Scientist: The target is the bacterial Mu-like prophage protein gp16, or possibly one domain of it. Its sequence is: MGMSLSADRRRALLGLAHKAAIDLGMDEQTRRMAQAAFAGHESLRDFSDEQLVAWCWELKRRGADIGIPAPAPLGGSGFGRPTPAQWATIERLVASLGLSDDGFRSFVKRTTGLDLPRFMTRADASKVITGLERWARSRGVDTRSKTRQAIEALMGDGDV

The starting design is an 86-residue minibinder: MSDKEVKKFFQRIFKKSYRLQKKYKVNKYVAEAFLTYIANFYIQALDLPESERKKFSEEKKKSLLKLLKKLIENAKKANKKKKKRQ

In silico complex, binder last:
């Protein structure tokens, strides 16, 4: 069990991405071109779960007036369970790192000793978030940072 | 292909794309996404063994130029429609 999207959550995020593009003033063709430029697909239906989550966060970063609701908690909610904010952060980081469900499970096991993420406590989730953030920074896997460095390298002086 | 050769390869595509997207006033969100897409292929190429880089880079260049042409055509259509309304 990992961070793949339920059908209901995927449908909600598809609608949110469409609304976000409209908020940013994209007509249909501009939206399709931006999506192709972002992930290689004109249609959101062809985005992976990770690409869709990343795209929603990218549109929000670009100024879309959208709220990305927290995902359903894997092991339920309540006392001792990760908070909605923690699950939202985990979802974003997993998507940013491009982790499969197996990759996320492996990371949780290495970080907490738990075989299944649904058993995480709030303290476990805090450790996982810290580790995911550190992983992204230490390996340059933070897509925005490594990509920013690449953009700067490609924009640098040269024949134009 | 060495690291330097990969950089030069994608830099030519990147700078051509940047120039043309400004010239034809491509939507800012599309333009930023496309430049990012080029940069990500550059990163991916560097992650490949040197013997595999040329085939990968040439394939992505074809895809990128095809998409760039589409983005430019779309921008031209959009700008013409704005002129007619005014």
């Amino acid at each position: 069990m990992g961070m793949s999207l339920s059908a209901d959550r995927r449908r909600a995020l598809l609608g949110l991405a469409h609304k976000a593009a409209i908020d940013l003033g994209m007509d249909e063709q501009t939206r399709r071109m931006a999506q192709a430029a972002f992930a290689g697909h004109e249609s959101l239906r062809d985005f992976s779960d990770e690409q869709l989550v990343a795209w929603c966060w990218e549109l929000k970063r670009r100024g879309a007036d959208i709220g990305i609701p927290a995902p359903a908690p894997l092991g339920g909610s309540g006392f001792g369970r990760p908070t909605p904010a923690q699950w939202a952060t985990i979802e974003r980081l997993v998507a940013s790192l491009g982790l499969s469900d197996d990759g996320f499970r492996s990371f949780v096991k290495r970080t907490t000793g738990l075989d299944l993420p649904r058993f995480m406590t709030r303290a476990d989730a805090s450790k996982v978030i810290t580790g995911l953030e550190r992983w992204a920074r230490s390996r340059g896997v933070d897509t925005r940072s490594k990509t920013r460095q690449a953009i700067e390298a490609l924009m640098g002086d040269g024949d134009v | 292909m060495s690291d330097k050769e990969v950089k030069k390869f994608f830099q030519r595509i990147f700078k051509k794309s940047y120039r043309l997207q400004k010239k034809y006033k491509v939507n800012k969100y599309v333009a930023e996404a496309f430049l990012t897409y080029i940069a990500n292929f550059y990163i991916q190429a560097l992650d490949l063994p040197e013997s595999e880089r040329k085939k990968f880079s040439e394939e992505k260049k074809k895809s990128l130029l095809k998409l760039l042409k589409k983005l430019i055509e779309n921008a031209k259509k959009a700008n013409k429609k704005k002129k007619k309304r005014q």

Where does it sit on the target?

Colleague: Its three helices meet a largely helical site, which combines an early stretch of the target's chain with a helix near the C-terminus. All the structures here are computed models, so every effect on binding is a prediction rather than a measurement.

Scientist: Is K70L, in the binder's third helix, predicted to improve binding, or is it a liability?

Colleague: Neither; it's predicted to be neutral. The lysine lies against target M33 and forms a salt bridge with target E42, while leucine only grazes them. That suggests the salt bridge contributes little, as is common when charges are exposed to water. The starting design stays.

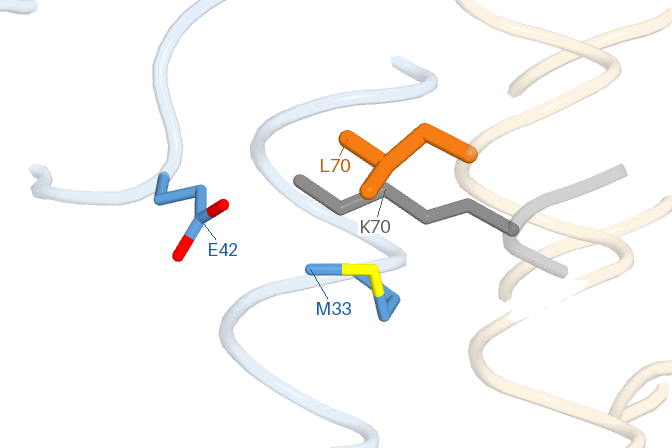
K70L beside target M33 and E42, with the old side chain in gray, the new one in orange and the target's residues in blue. Dashes in these pictures mark polar contacts in a single prediction; a bond that most other predictions lack is treated as absent in the text.

Scientist: Is V30A, in the second helix, tolerated without loss of predicted affinity?

Colleague: No, predicted affinity is lost. The valine rests on target T30, M33 and A34, and with alanine the binder can't be placed with confidence. A lone methyl group is probably too small to cover that patch, so valine stays.

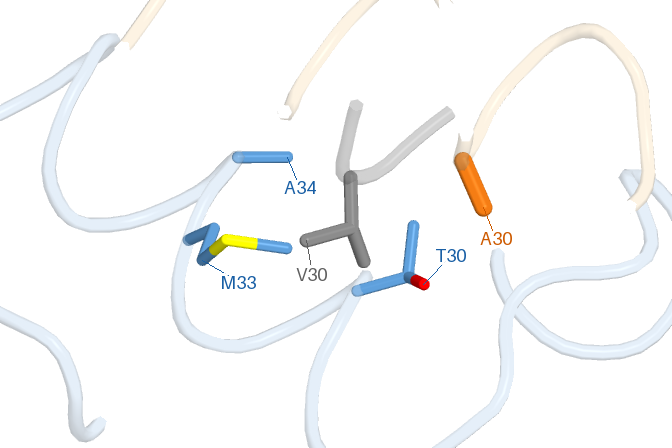
V30A with target T30, M33 and A34.

Scientist: Could V30I cost the binder some of its modelled grip on the target?

Colleague: No, the modelled grip stays about as before. Isoleucine meets the same target residues, T30, M33 and A34. It shares valine's branched, nonpolar shape, which seems to be enough here, and its extra carbon brings no evident benefit. The swap isn't kept.

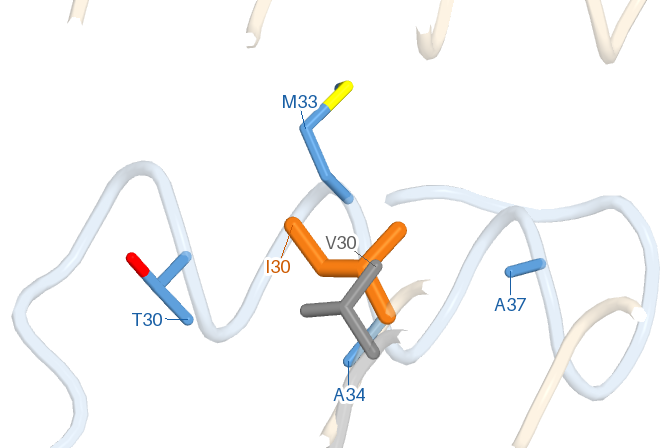
V30I with target T30, M33, A34 and A37.

Scientist: Should we expect A39I, further along the second helix, to improve binding or be a liability?

Colleague: It's a predicted liability. The alanine nestles against A150 and I151 in the target's C-terminal helix, and the isoleucine variant has no reliable modelled placement. The helices likely approach too closely here for a bulky branched side chain. Alanine remains.

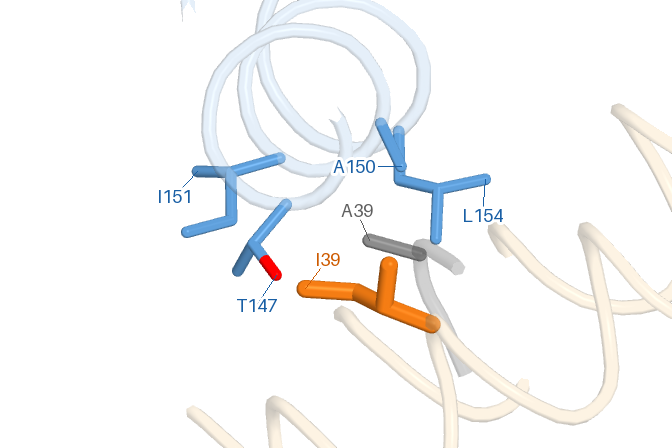
A39I with target T147, A150, I151 and L154.

Scientist: Does the modelled affinity tolerate F10M, in the first helix?

Colleague: Yes, it's about unchanged. Both side chains only brush target L154. The binder does shift, so that its N27 leaves target T30, and its Y29 loses both target L24 and a backbone hydrogen bond to target R62. Those contacts appear dispensable in this variant, but with nothing gained, F10 stays.

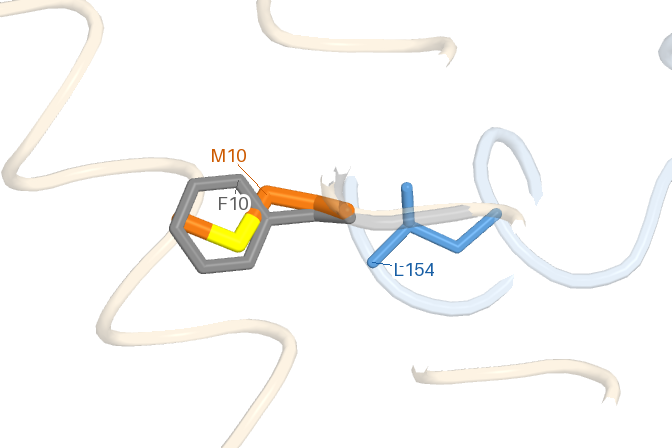
F10M near target L154, with the old binder overlaid on the new pose.

Scientist: Could Q11R, next door, loosen the predicted grip?

Colleague: No, the predicted grip holds steady. Glutamine hydrogen-bonds to the backbone of target A153 and L154 and leans on L154. Arginine keeps the L154 contact but trades the hydrogen bonds for a salt bridge with target D157. It looks like an even exchange, and Q11 stays.

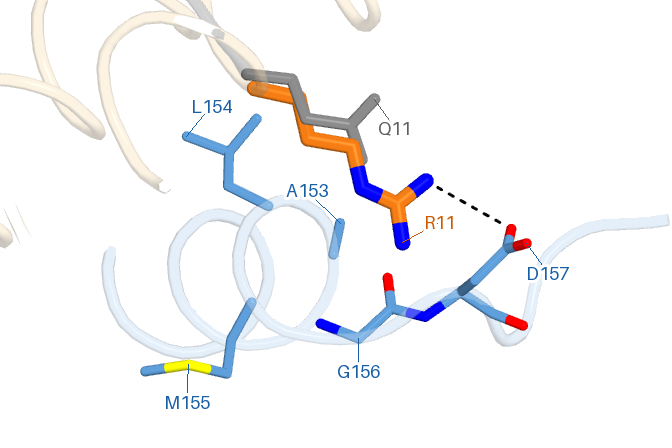
Q11R with target A153, L154, M155, G156 and D157.

Scientist: In the predictions, does K70H help binding or hurt it?

Colleague: It improves predicted binding. Histidine gives up the lysine's contacts with target M33 and E42, and instead hydrogen-bonds to target D27 while resting against D27 and Q29. Elsewhere, binder Y29 gains target W55, and binder A33 and F34 gain target M33. Binder N27 loses target T30, and Y29 loses target L24 and its backbone bond to R62.

Leucine at this position brings no gain, so the compact polar ring may be what suits the target's D27 loop, though the wider rearrangement could contribute. The K70H variant becomes the best design so far.

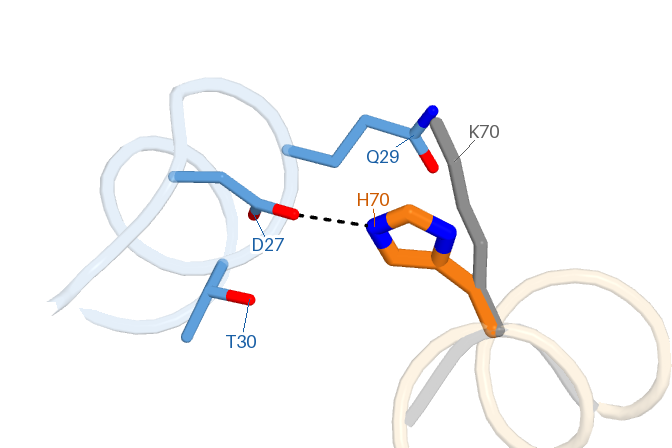
K70H with target D27, Q29 and T30, the old binder overlaid on the new pose.

Scientist: With H70 in place, is F10W tolerated without loss of computed affinity?

Colleague: No, computed affinity falls. Like phenylalanine, tryptophan hardly reaches target L154. Binder Y18 picks up target V160 and binder Y37 picks up target A37, but binder Y29 comes away from target M26 and W55. Since the slimmer methionine is tolerated, the larger ring may disturb how the helices sit. F10 stays.

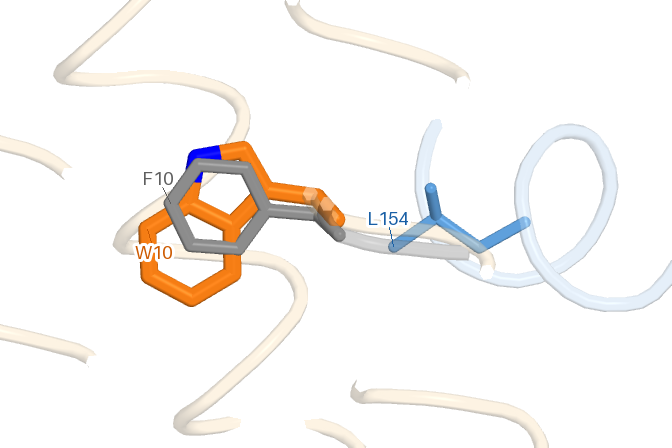
F10W near target L154.

Scientist: Might I43L, in the second helix, cost some grip in the model?

Colleague: Yes, the modelled grip loosens. Both residues lie against target K146 and A150, and binder F14 even gains target I151, so the contacts don't explain the loss. Isoleucine's branching near the backbone may simply fit better, and it stays.

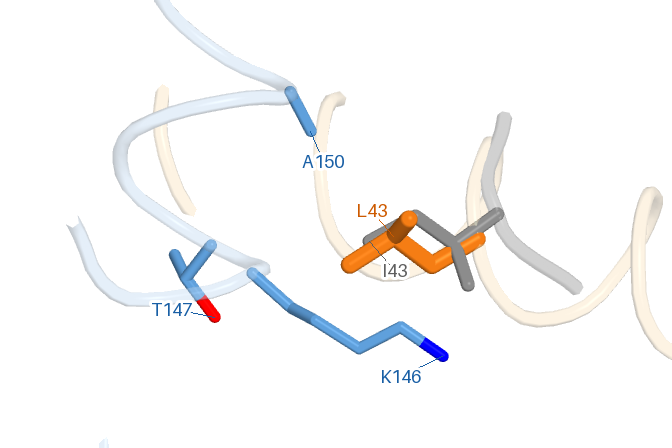
I43L with target K146, T147 and A150.

Scientist: Is Y29E, early in the second helix, a predicted improvement or a liability?

Colleague: Neither; it comes out neutral in the predictions. Tyrosine touches target M26, W55, E58 and R62, and glutamate keeps only R62. Binder E32 also loses its salt bridge to R62, while binder L71 gains target M33. That so much contact can go at no cost hints that tyrosine is an imperfect match for this pocket. The swap isn't carried forward.

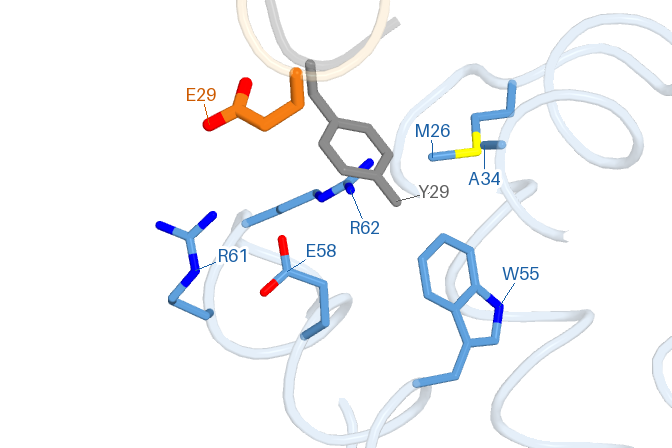
Y29E with target M26, W55, E58 and R62 among the surrounding residues.

Scientist: Can the first helix take F14L without losing predicted affinity?

Colleague: No, predicted affinity drops sharply. The phenylalanine lies across target L154 and M155, and with leucine no trustworthy binding position emerges. Leucine is nonpolar too, so this patch probably needs the reach and broad face of the ring. F14 stays.

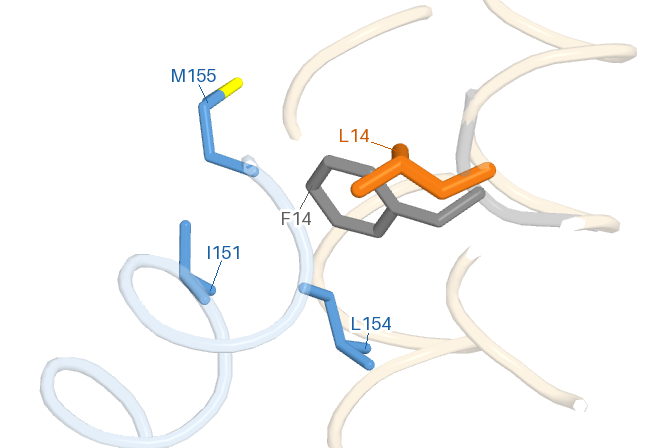
F14L with target I151, L154 and M155, the variant overlaid on the earlier design's pose.

Scientist: Could N74F, in the third helix, weaken the modelled hold?

Colleague: Yes, the modelled hold weakens. Asparagine now hydrogen-bonds to target D27, and phenylalanine replaces that bond with contacts to target Q29, T30 and M33. Binder N27 gains target T30, binder Y29 swaps target W55 for L24, and binder V30 gains target M33, while binder A33 loses target M33 and A34. The added nonpolar surface apparently doesn't repay the lost bond and the rearrangement, so N74 stays.

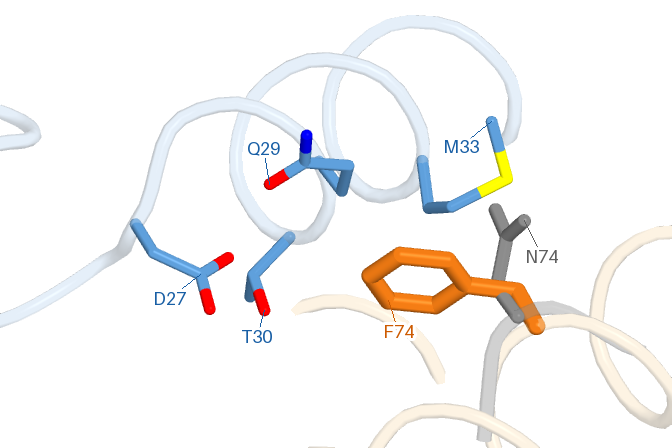
N74F with target D27, Q29, T30 and M33, the old binder overlaid on the new pose.

Scientist: What about Y37F, in the middle of the second helix: a gain in computed binding, or a liability?

Colleague: It's a large liability for computed binding. Tyrosine sits against target M33 and A36, and the phenylalanine variant's placement is uncertain. Only the hydroxyl is removed, which suggests it matters, but no hydrogen bond from it to the target is apparent, so the reason is unclear. Y37 stays.

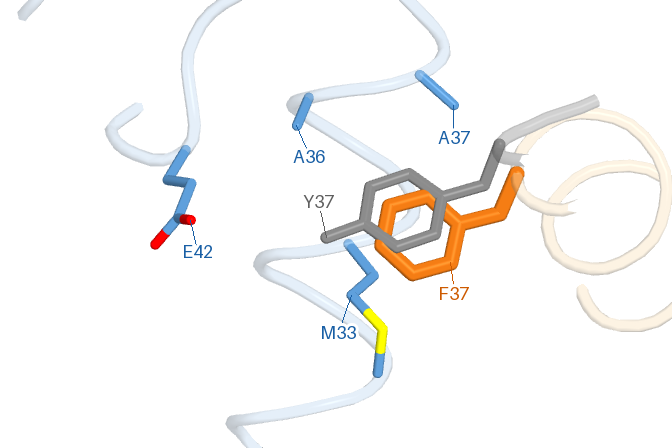
Y37F with target M33, A36, A37 and E42.

Scientist: Is F34H, a turn earlier, tolerated as far as predicted affinity goes?

Colleague: No, predicted affinity declines. Either ring touches target M33. With histidine, binder F14 gains target I151 and binder L71 gains M33, but binder Y29 loses target M26 and W55, and binder E32 loses its salt bridge to target R62. A smaller, polar ring is plausibly a poorer partner for methionine and a poorer support for its neighbors. F34 stays.

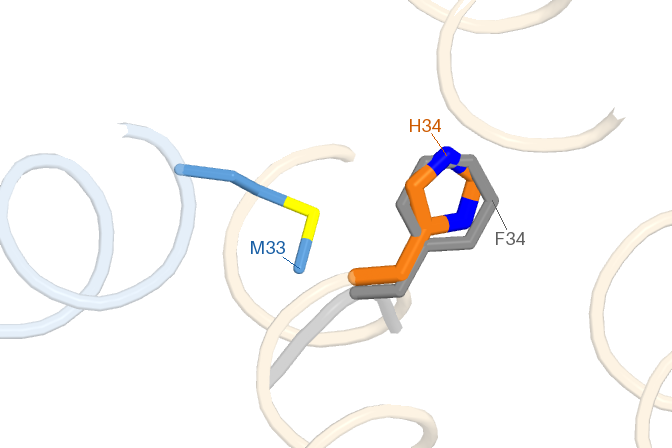
F34H beside target M33.

Scientist: Could Y29F cost the binder some of its predicted grip?

Colleague: No, the predicted grip tightens greatly. Phenylalanine keeps tyrosine's contacts with target M26, W55, E58 and R62, and adds target L24 and L59. Without a hydroxyl, which is costly to bury unpaired, the ring can probably settle among those nonpolar side chains. That also fits the glutamate result, since neither polar residue would make full use of the pocket. Y29F joins K70H in the best design so far.

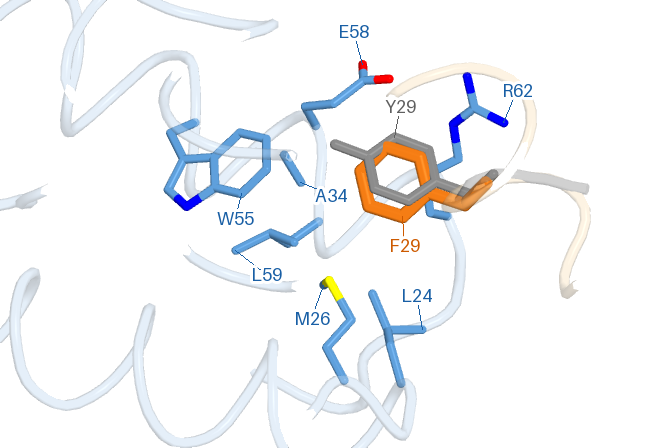
Y29F with target L24, M26, A34, W55, E58, L59 and R62.

Scientist: On that background, is Q11R expected to improve binding or to be a liability?

Colleague: Neither; it's again predicted to be neutral. Here glutamine hydrogen-bonds to the backbone of target A153, L154 and G156. Arginine keeps the bond to A153 and still leans on L154, without the D157 salt bridge this time. Either long polar side chain seems adequate at this helix end, and Q11 stays.

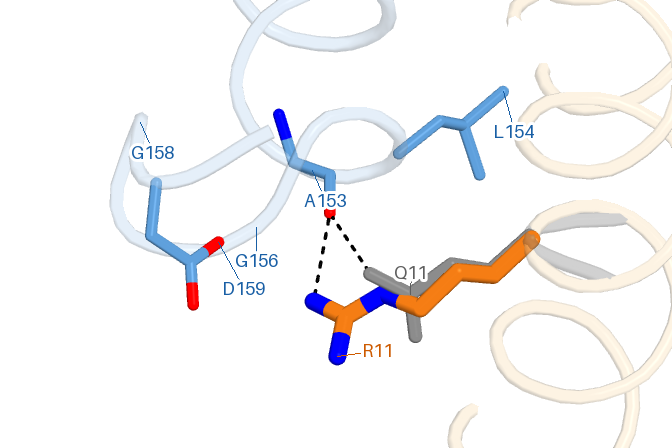
Q11R with target A153, L154, G156, G158 and D159.

Scientist: Is Y42D, in the second helix, tolerated without loss of modelled affinity?

Colleague: No, modelled affinity falls steeply. Tyrosine covers target A150 and L154, and the aspartate variant finds no dependable placement. A short, charged side chain would likely leave that nonpolar surface uncovered and offer it nothing in return. Y42 stays.

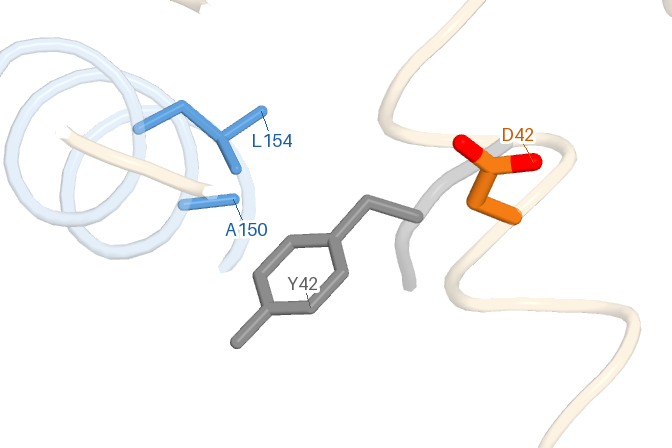
Y42D with target A150 and L154, the variant overlaid on the earlier design's pose.

Scientist: Which design comes out best overall?

Colleague: The one carrying Y29F/K70H, which has a confidently modelled interface and is predicted to bind far better than the start: MSDKEVKKFFQRIFKKSYRLQKKYKVNKFVAEAFLTYIANFYIQALDLPESERKKFSEEKKKSLLKLLKHLIENAKKANKKKKKRQ

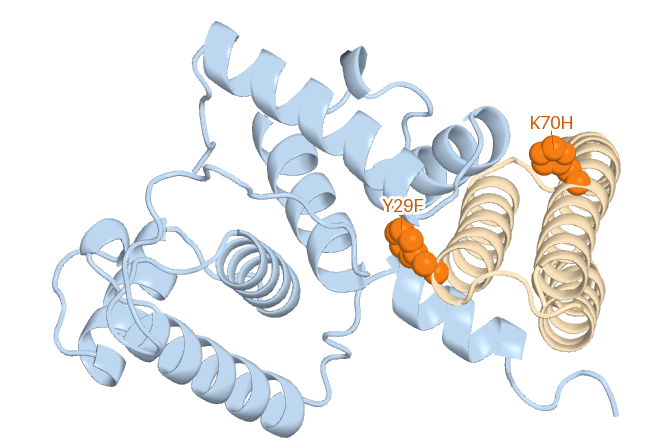
The whole final complex, with the target in pale blue, the binder in pale orange and the side chains that differ from the start as orange spheres.

Scientist: So what does this target want from a binder?

Colleague: The predictions favor nonpolar coverage of both parts of the site. On one side, that means phenylalanine at binder position 29, in the pocket lined by target L24, M26, W55 and L59. Along the neighboring target helix, they favor valine or isoleucine at binder position 30, phenylalanine at 34 and tyrosine at 37. Against the target's C-terminal helix, they favor the rings of binder F14 and Y42, a small residue at 39, and isoleucine over leucine at 43.

At the edges they favor hydrogen-bonding side chains: binder H70 and N74 facing target D27, and glutamine or arginine at binder position 11 near the target's backbone.

They argue against shrinking binder positions 14 or 30, adding bulk at 10, 39 or 74, and putting histidine at 34 or aspartate at 42. Nor do they support a general rule about hydroxyls: removing one greatly helps predicted binding at position 29 and greatly harms it at 37, so each ring has to suit its own surroundings.